The binder covers a largely acidic surface of its target, a HicB family antitoxin from a type II toxin-antitoxin system of a Spirochaetota bacterium. The site runs from a set of strands and their connecting loops onto a helix rich in aspartate and glutamate.

Target sequence: MKTFSTKDILEYKGFKGTIEWSDEDHCFFGRVLNVKGSVSCEGSTLEELEKDFREAVDDYISCREELEIESKTI

Starting minibinder, 84 residues: QNALPGVSARGFVRRLRARDPVVSRMIDEILDKARNNPEAALERLDALRRYMRENMPDLSEEEIDMVLFYLRREWRRRVRAAQQ

This is the structural model for those sequences.
């Protein structure tokens, strides 16, 4: 576990995410930590970023569950 | 080597589309033509992954994963909007 910021971290359902700003895109963005693959989120405001973070986490969980259902061992 | 870029996934994808018109067309096929066919959407996402690995060696596996997950989320949003 490696973090460089302890105050500006998104948390939802046991997942953590960063809060960053993009000058090029003029928006906030974040990355979900401690997942396989690369999960990101973004928003024009911090409130929108937090909402998108929760949706990204829910989508990540749903993707794993869909794979488990389709590849169910018989 | 690389951490993920300091940009939004949407912005990253927009710049990839501008960089390579084949990528742009493959993304359109995912979002516009596979709307009602989840298996076709997954197959097209896999094809895009292979294309980026073969034709864009400067992209890390993490960047490729970011693009694909972003596109899957966008596809899911379009499917849900059409159902409502």
């Amino acid at each position: 576990m490696k973090t460089f910021s302890t105050k500006d971290i998104l948390e939802y359902k046991g997942f953590k995410g960063t809060i960053e700003w993009s000058d090029e895109d003029h928006c906030f963005f974040g990355r979900v930590l401690n997942v396989k693959g690369s999960v990101s989120c973004e928003g024009s405001t911090l409130e929108e970023l937090e909402k998108d973070f929760r949706e990204a986490v829910d989508d990540y969980i749903s993707c794993r569950e869909e794979l488990e259902i389709e590849s169910k061992t018989i | 080597q690389n951490a993920l870029p300091g940009v939004s996934a949407r912005g990253f994808v927009r710049r990839l589309r501008a960089r390579d018109p084949v990528v742009s067309r493959m993304i359109d096929e995912i979002l516009d033509k596979a709307r009602n066919n989840p298996e076709a959407a997954l197959e097209r996402l896999d094809a895009l992954r292979r294309y980026m690995r073969e034709n864009m060696p400067d992209l890390s596996e993490e960047e490729i994963d970011m693009v694909l997950f972003y596109l899957r989320r966008e596809w899911r949003r379009r499917v849900r909007a059409a159902q409502q």

The binder's N-terminal loop and first helix meet the target's strands and the loop carrying Glu24 and Asp25. Its fourth helix lies against the target's helix, from Asp52 to Glu66. All structures and binding effects described here, however reasonable they look, are computed and have not been measured. Each design makes one substitution in the baseline, the best sequence up to that point.

## Design 1: Ala9His

Ala9, in the binder's first helix, only grazes target Ser40 and Glu42. Histidine here is expected to hurt, and alanine stays. The ring packs against target Ser40 and hydrogen-bonds to it, and salt bridges appear elsewhere, but binder Phe69 loses its packing on target Asp59 and Tyr60. Making room for the ring may disturb the fourth helix.

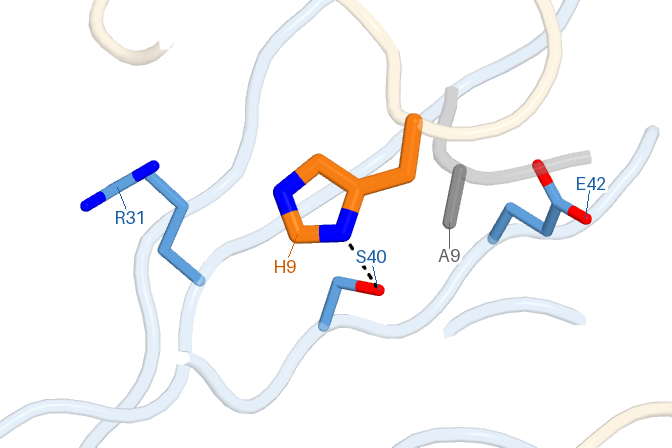
Ala9His, with the old side chain in gray, the new one in orange, and target Arg31, Ser40 and Glu42 in blue. Each close-up shows one of several predicted models, with close polar atoms joined by dashes; the description keeps to bonds found in a majority of the models.

## Design 2: Val7Thr

In the binder's N-terminal loop, Val7 lightly contacts target Ser22, Glu24, Asp25 and Phe29. With threonine, the model finds binding about as likely, so the baseline stands. Threonine has nearly the same shape and keeps most of those light contacts, which probably explains the tie.

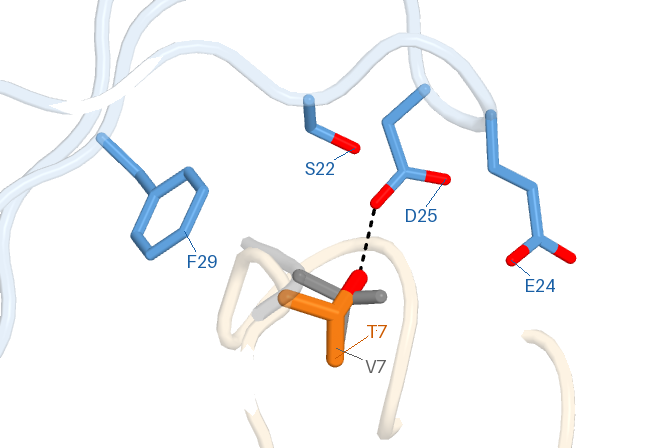
Val7Thr beside target Ser22, Glu24, Asp25 and Phe29.

## Design 3: Asn36Asp

Asn36 sits in a binder loop and makes no lasting contact with the target. Aspartate is expected neither to help nor to hurt and is not kept. It makes no lasting contact either, so the added charge is presumably too remote to matter.

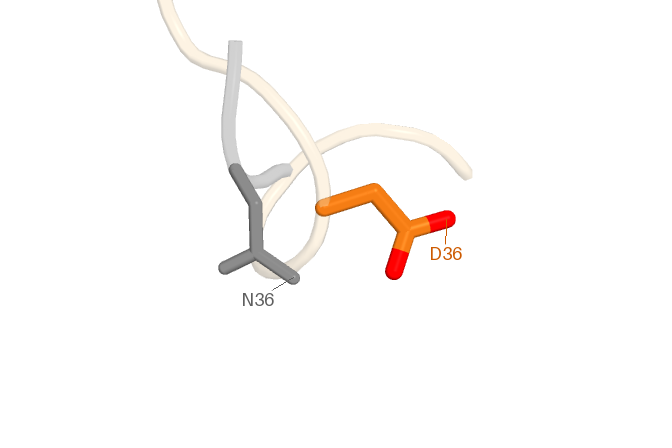
Asn36Asp, with no target residue near enough to be drawn.

## Design 4: Arg73Ser

From the binder's fourth helix, Arg73 forms salt bridges with target Asp52, Glu55 and Asp59 and lies against Ala56. The serine design is far less likely to bind, by the model, and is dropped. No reliable binding arrangement emerges for it. A short, neutral side chain probably cannot replace a long, positive one among these carboxylates.

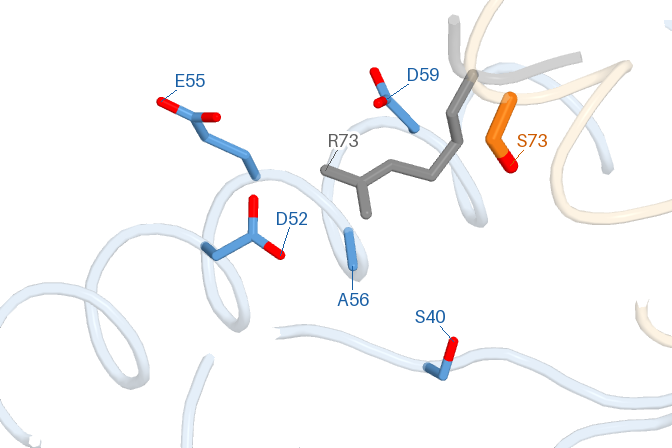
Arg73Ser with target Asp52, Glu55, Ala56 and Asp59.

## Design 5: Arg72Tyr

The neighboring binder residue, Arg72, rests on target Cys63 and forms a salt bridge with Glu66. Tyrosine is expected to help, and Arg72Tyr enters the baseline. The ring packs against target Asp59 and Cys63, and a hydrogen bond to Glu66 replaces the salt bridge. Binder Phe69 now also reaches target Cys63, and binder Leu42 meets target Leu67. Broader packing along the helix seems to outweigh the lost charge pair.

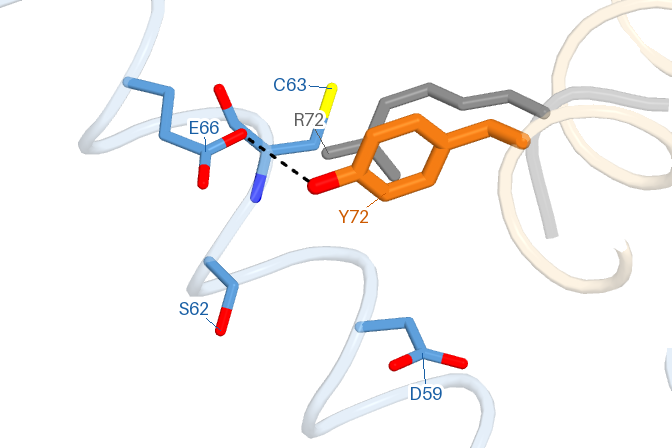
Arg72Tyr with target Asp59, Ser62, Cys63 and Glu66.

## Design 6: Arg73Gln

In the new baseline, binder Arg73 keeps its salt bridges and also hydrogen-bonds to the backbone of target Asp52. Glutamine is expected to hurt badly, so arginine remains. Gln73 only brushes target Ser40, Ala56 and Asp59. The binder shifts, and its first helix loses its backbone hydrogen bonds to target Glu42. A fairly long polar side chain is apparently not enough without the charge.

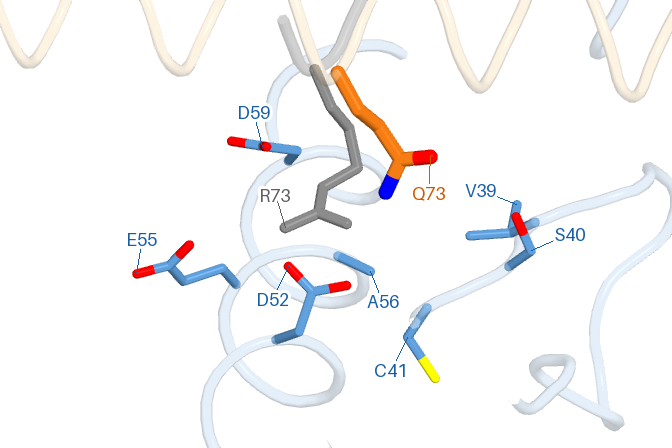
Arg73Gln near target Ser40, Asp52, Glu55, Ala56 and Asp59.

## Design 7: Arg15Ala

Arg15, in the binder's first helix, pairs with target Glu24 and Asp25. Cutting it back to alanine makes binding less likely, by the model, and the baseline is unchanged. Alanine has no steady contact, and binder Ser8 loses a hydrogen bond to target Asp25. Binder Arg14 picks up a salt bridge to target Glu24, but that seems insufficient to hold the acidic loop as before.

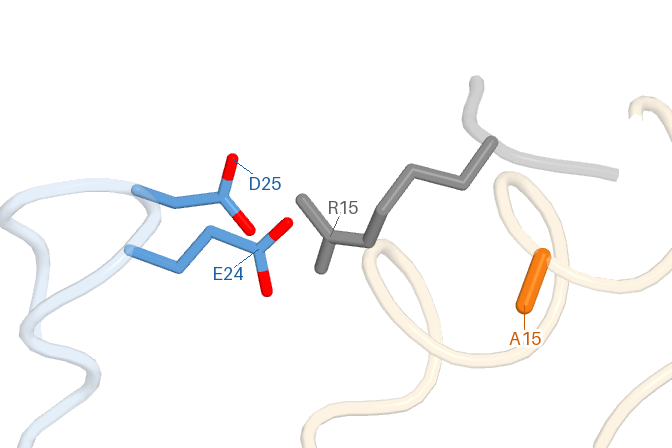
Arg15Ala with target Glu24 and Asp25.

## Design 8: Val7Ile

This substitution adds a carbon to binder Val7, which skims target Ser22, Glu24, Asp25 and Phe29. It is expected to hurt and is set aside. Isoleucine makes the same faint contacts and also grazes target Arg31, so the contacts do not explain the result. Given the tie with threonine, size may be the limit here.

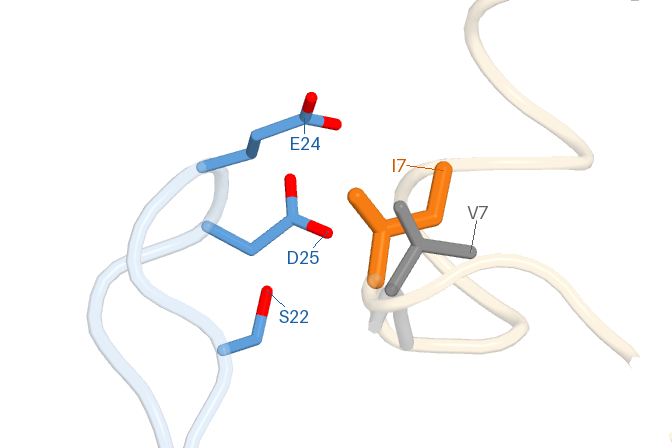
Val7Ile beside target Ser22, Glu24 and Asp25.

## Design 9: Met66Gln

Met66, in the binder's fourth helix, just reaches target Ser38 and Ser40. By the model, glutamine leaves the design less likely to bind, and methionine stays. Local contacts look the same, but others vanish, including binder Leu4 against target Arg31 and the backbone hydrogen bond between binder Ala9 and target Glu42. The nonpolar methionine may support the overall fit indirectly.

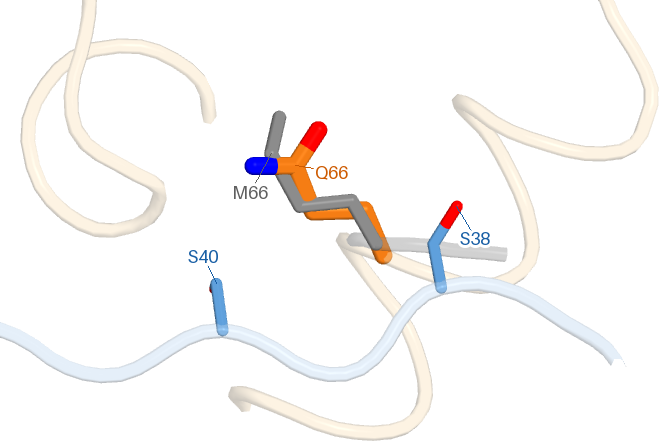
Met66Gln with target Ser38 and Ser40.

## Design 10: Arg73Asn

Here asparagine replaces binder Arg73, the partner of target Asp52, Glu55 and Asp59. Binding becomes far less likely, by the model, and the design is discarded. The binder cannot be placed on the target with confidence. Serine, glutamine and asparagine all lack arginine's charge and reach, which is probably their shared problem.

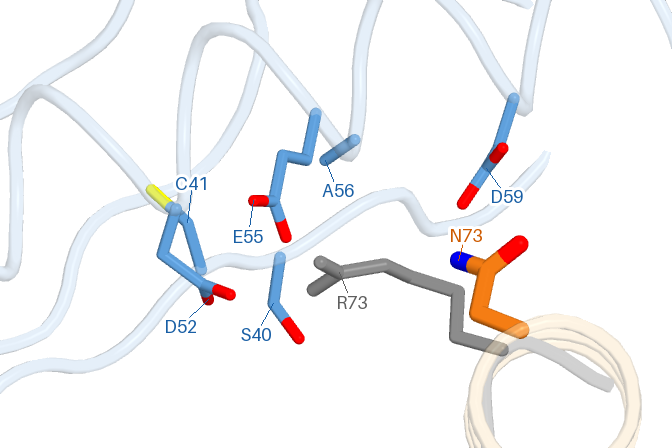
Arg73Asn with target Asp52, Glu55, Ala56 and Asp59.

## Design 11: Leu42Ala

Leu42, in the binder's third helix, leans on target Leu67. Alanine is expected to make little difference, and leucine is retained. The contact disappears, while binder Val7 gains a backbone hydrogen bond to target Arg31. Either the leucine contact is worth little or the gain offsets its loss.

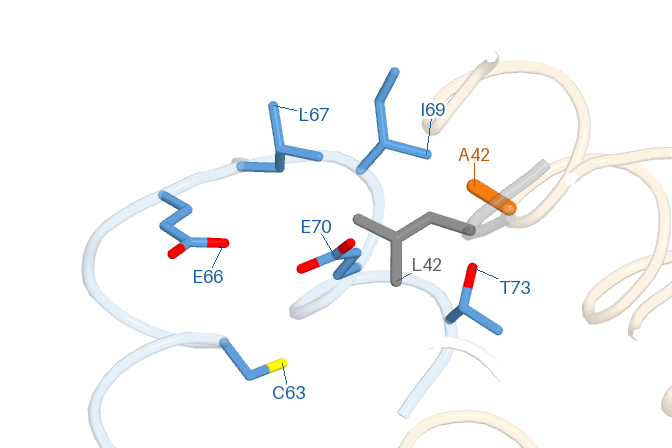
Leu42Ala near target Cys63, Glu66, Leu67 and Glu70.

## Design 12: Val7Thr with Tyr72 present

Threonine is now tried in the baseline carrying Arg72Tyr, where binder Val7 still sits loosely by target Ser22, Glu24, Asp25 and Phe29. The design is again about as likely to bind, by the model, and valine stays. This time Thr7 hydrogen-bonds to target Asp25, while binder Leu42 leaves target Leu67. The new bond may do little more than replace bonds to water.

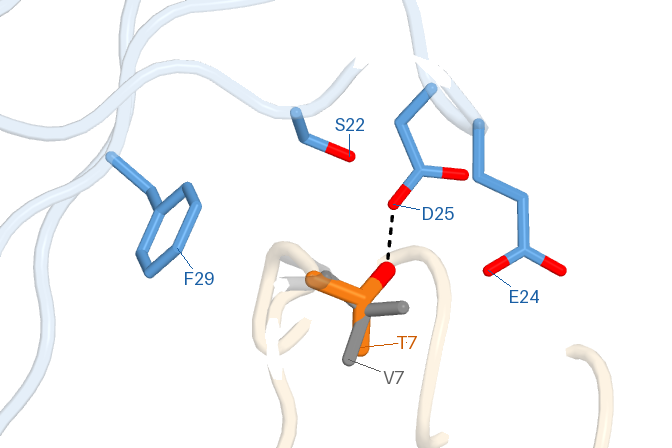
Val7Thr with target Ser22, Glu24, Asp25 and Phe29.

## Design 13: Leu4Val

Near the binder's N-terminus, Leu4 lies against target Arg31. No real change in binding is expected from valine, which is not carried forward. It packs against the same arginine, so the shorter side chain appears sufficient.

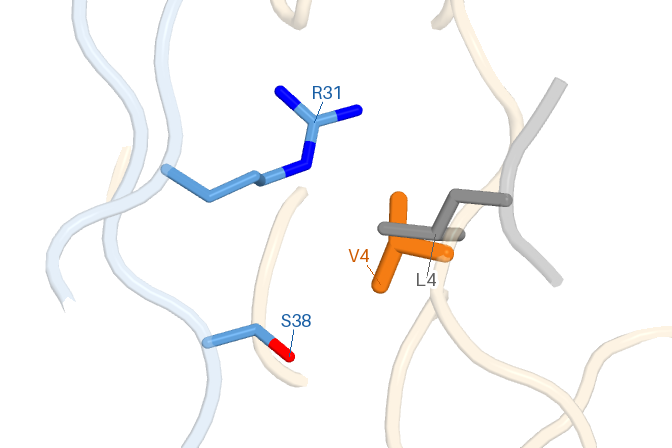
Leu4Val beside target Arg31 and Ser38.

## Design 14: Pro38Val

Pro38, in the binder's third helix, makes only glancing contact with target Glu66. The valine design is more likely to bind, by the model, and the baseline becomes Arg72Tyr + Pro38Val. Val38 packs against that glutamate. Its branched side chain probably fills the space beside the target's helix better than the proline ring does.

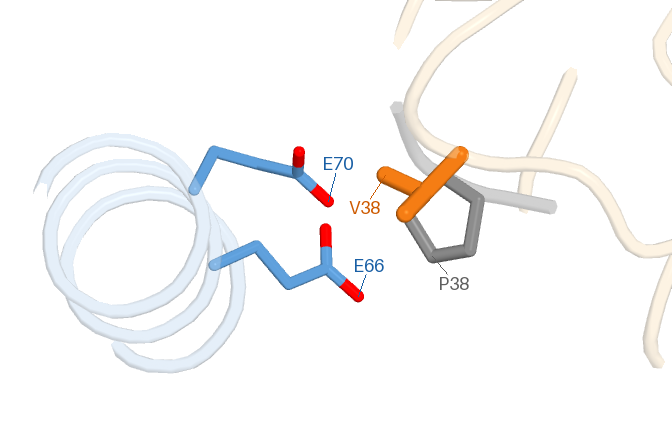
Pro38Val with target Glu66 and Glu70.

## Design 15: Gly6Pro

Gly6, in the binder's N-terminal loop, makes a backbone hydrogen bond to target Ser22. Proline is expected to help and joins the baseline. It keeps that bond and adds packing against target Phe29, although binder Ser8 stops packing against target Asp25. The likely benefit is nonpolar contact with the aromatic ring, perhaps along with a stiffer loop that costs less to order.

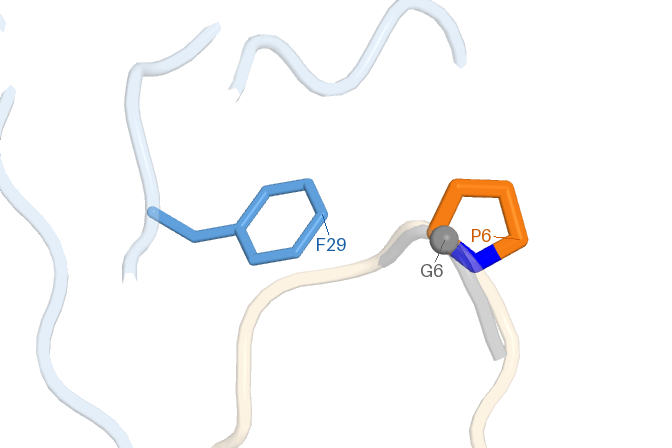
Gly6Pro beside target Phe29.

## Design 16: Tyr72His

Binder Tyr72 now lies across target Asp59, Cys63 and Glu66, hydrogen-bonding to Glu66 and to the backbone of Cys63. Exchanging it for histidine is expected to hurt, so tyrosine stays. His72 keeps only the packing on target Cys63, and binder Arg73 loses its bond to the backbone of target Asp52. The smaller ring probably cannot span the same stretch of helix.

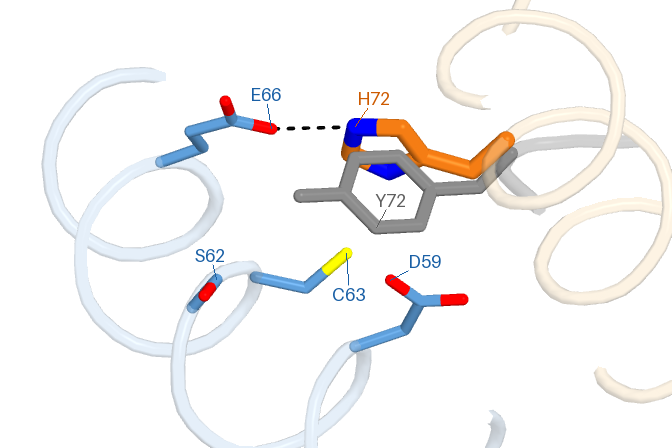
Tyr72His with target Asp59, Ser62, Cys63 and Glu66.

## Design 17: Arg80His

Late in the binder's fourth helix, Arg80 forms salt bridges with target Glu55 and Asp59. Histidine leaves binding about as likely, by the model, and is not adopted. It holds no steady contact, and binder Arg77 also loses its salt bridge to target Glu55. These outer charge pairs may be dispensable because binder Arg73 already engages the same carboxylates.

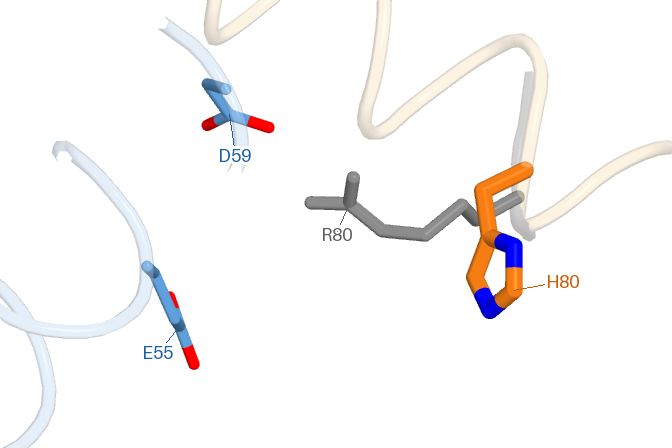
Arg80His with target Glu55 and Asp59.

## What this target wants from a binder

The best design carries Gly6Pro + Pro38Val + Arg72Tyr and is, by the model, far more likely to bind than the starting sequence, with a confidently predicted interface.

Final sequence: QNALPPVSARGFVRRLRARDPVVSRMIDEILDKARNNVEAALERLDALRRYMRENMPDLSEEEIDMVLFYLYREWRRRVRAAQQ

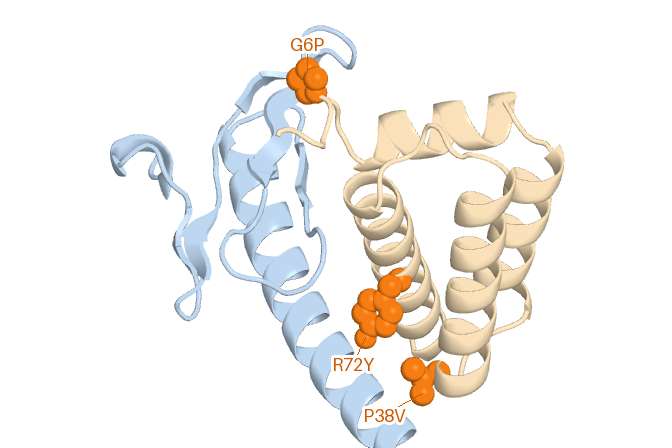
The final complex, with the target in pale blue, the binder in pale orange, and the side chains of Gly6Pro + Pro38Val + Arg72Tyr as orange spheres.

Against the target's acidic helix, the predictions favor above all an arginine at binder position 73, reaching target Asp52, Glu55 and Asp59. Further along they favor packing: tyrosine at binder position 72 over target Cys63 and Glu66, and valine at binder position 38 against the same glutamate. Binder Phe69 also packs on this helix, though no substitution tests it.

On the strand and loop side, the predictions favor arginine at binder position 15 for target Glu24 and Asp25, and proline at binder position 6 for target Phe29. They also prefer the binder to keep a small residue at 9, a valine-sized one at 7 and methionine at 66. Binder positions 4, 36, 42 and 80 tolerate the substitutions tried.

The changes to avoid in the binder, by the model, are neutral polar residues at 73, alanine at 15, histidine at 72, glutamine at 66 and extra bulk at 7 or 9, even where it brings a new hydrogen bond.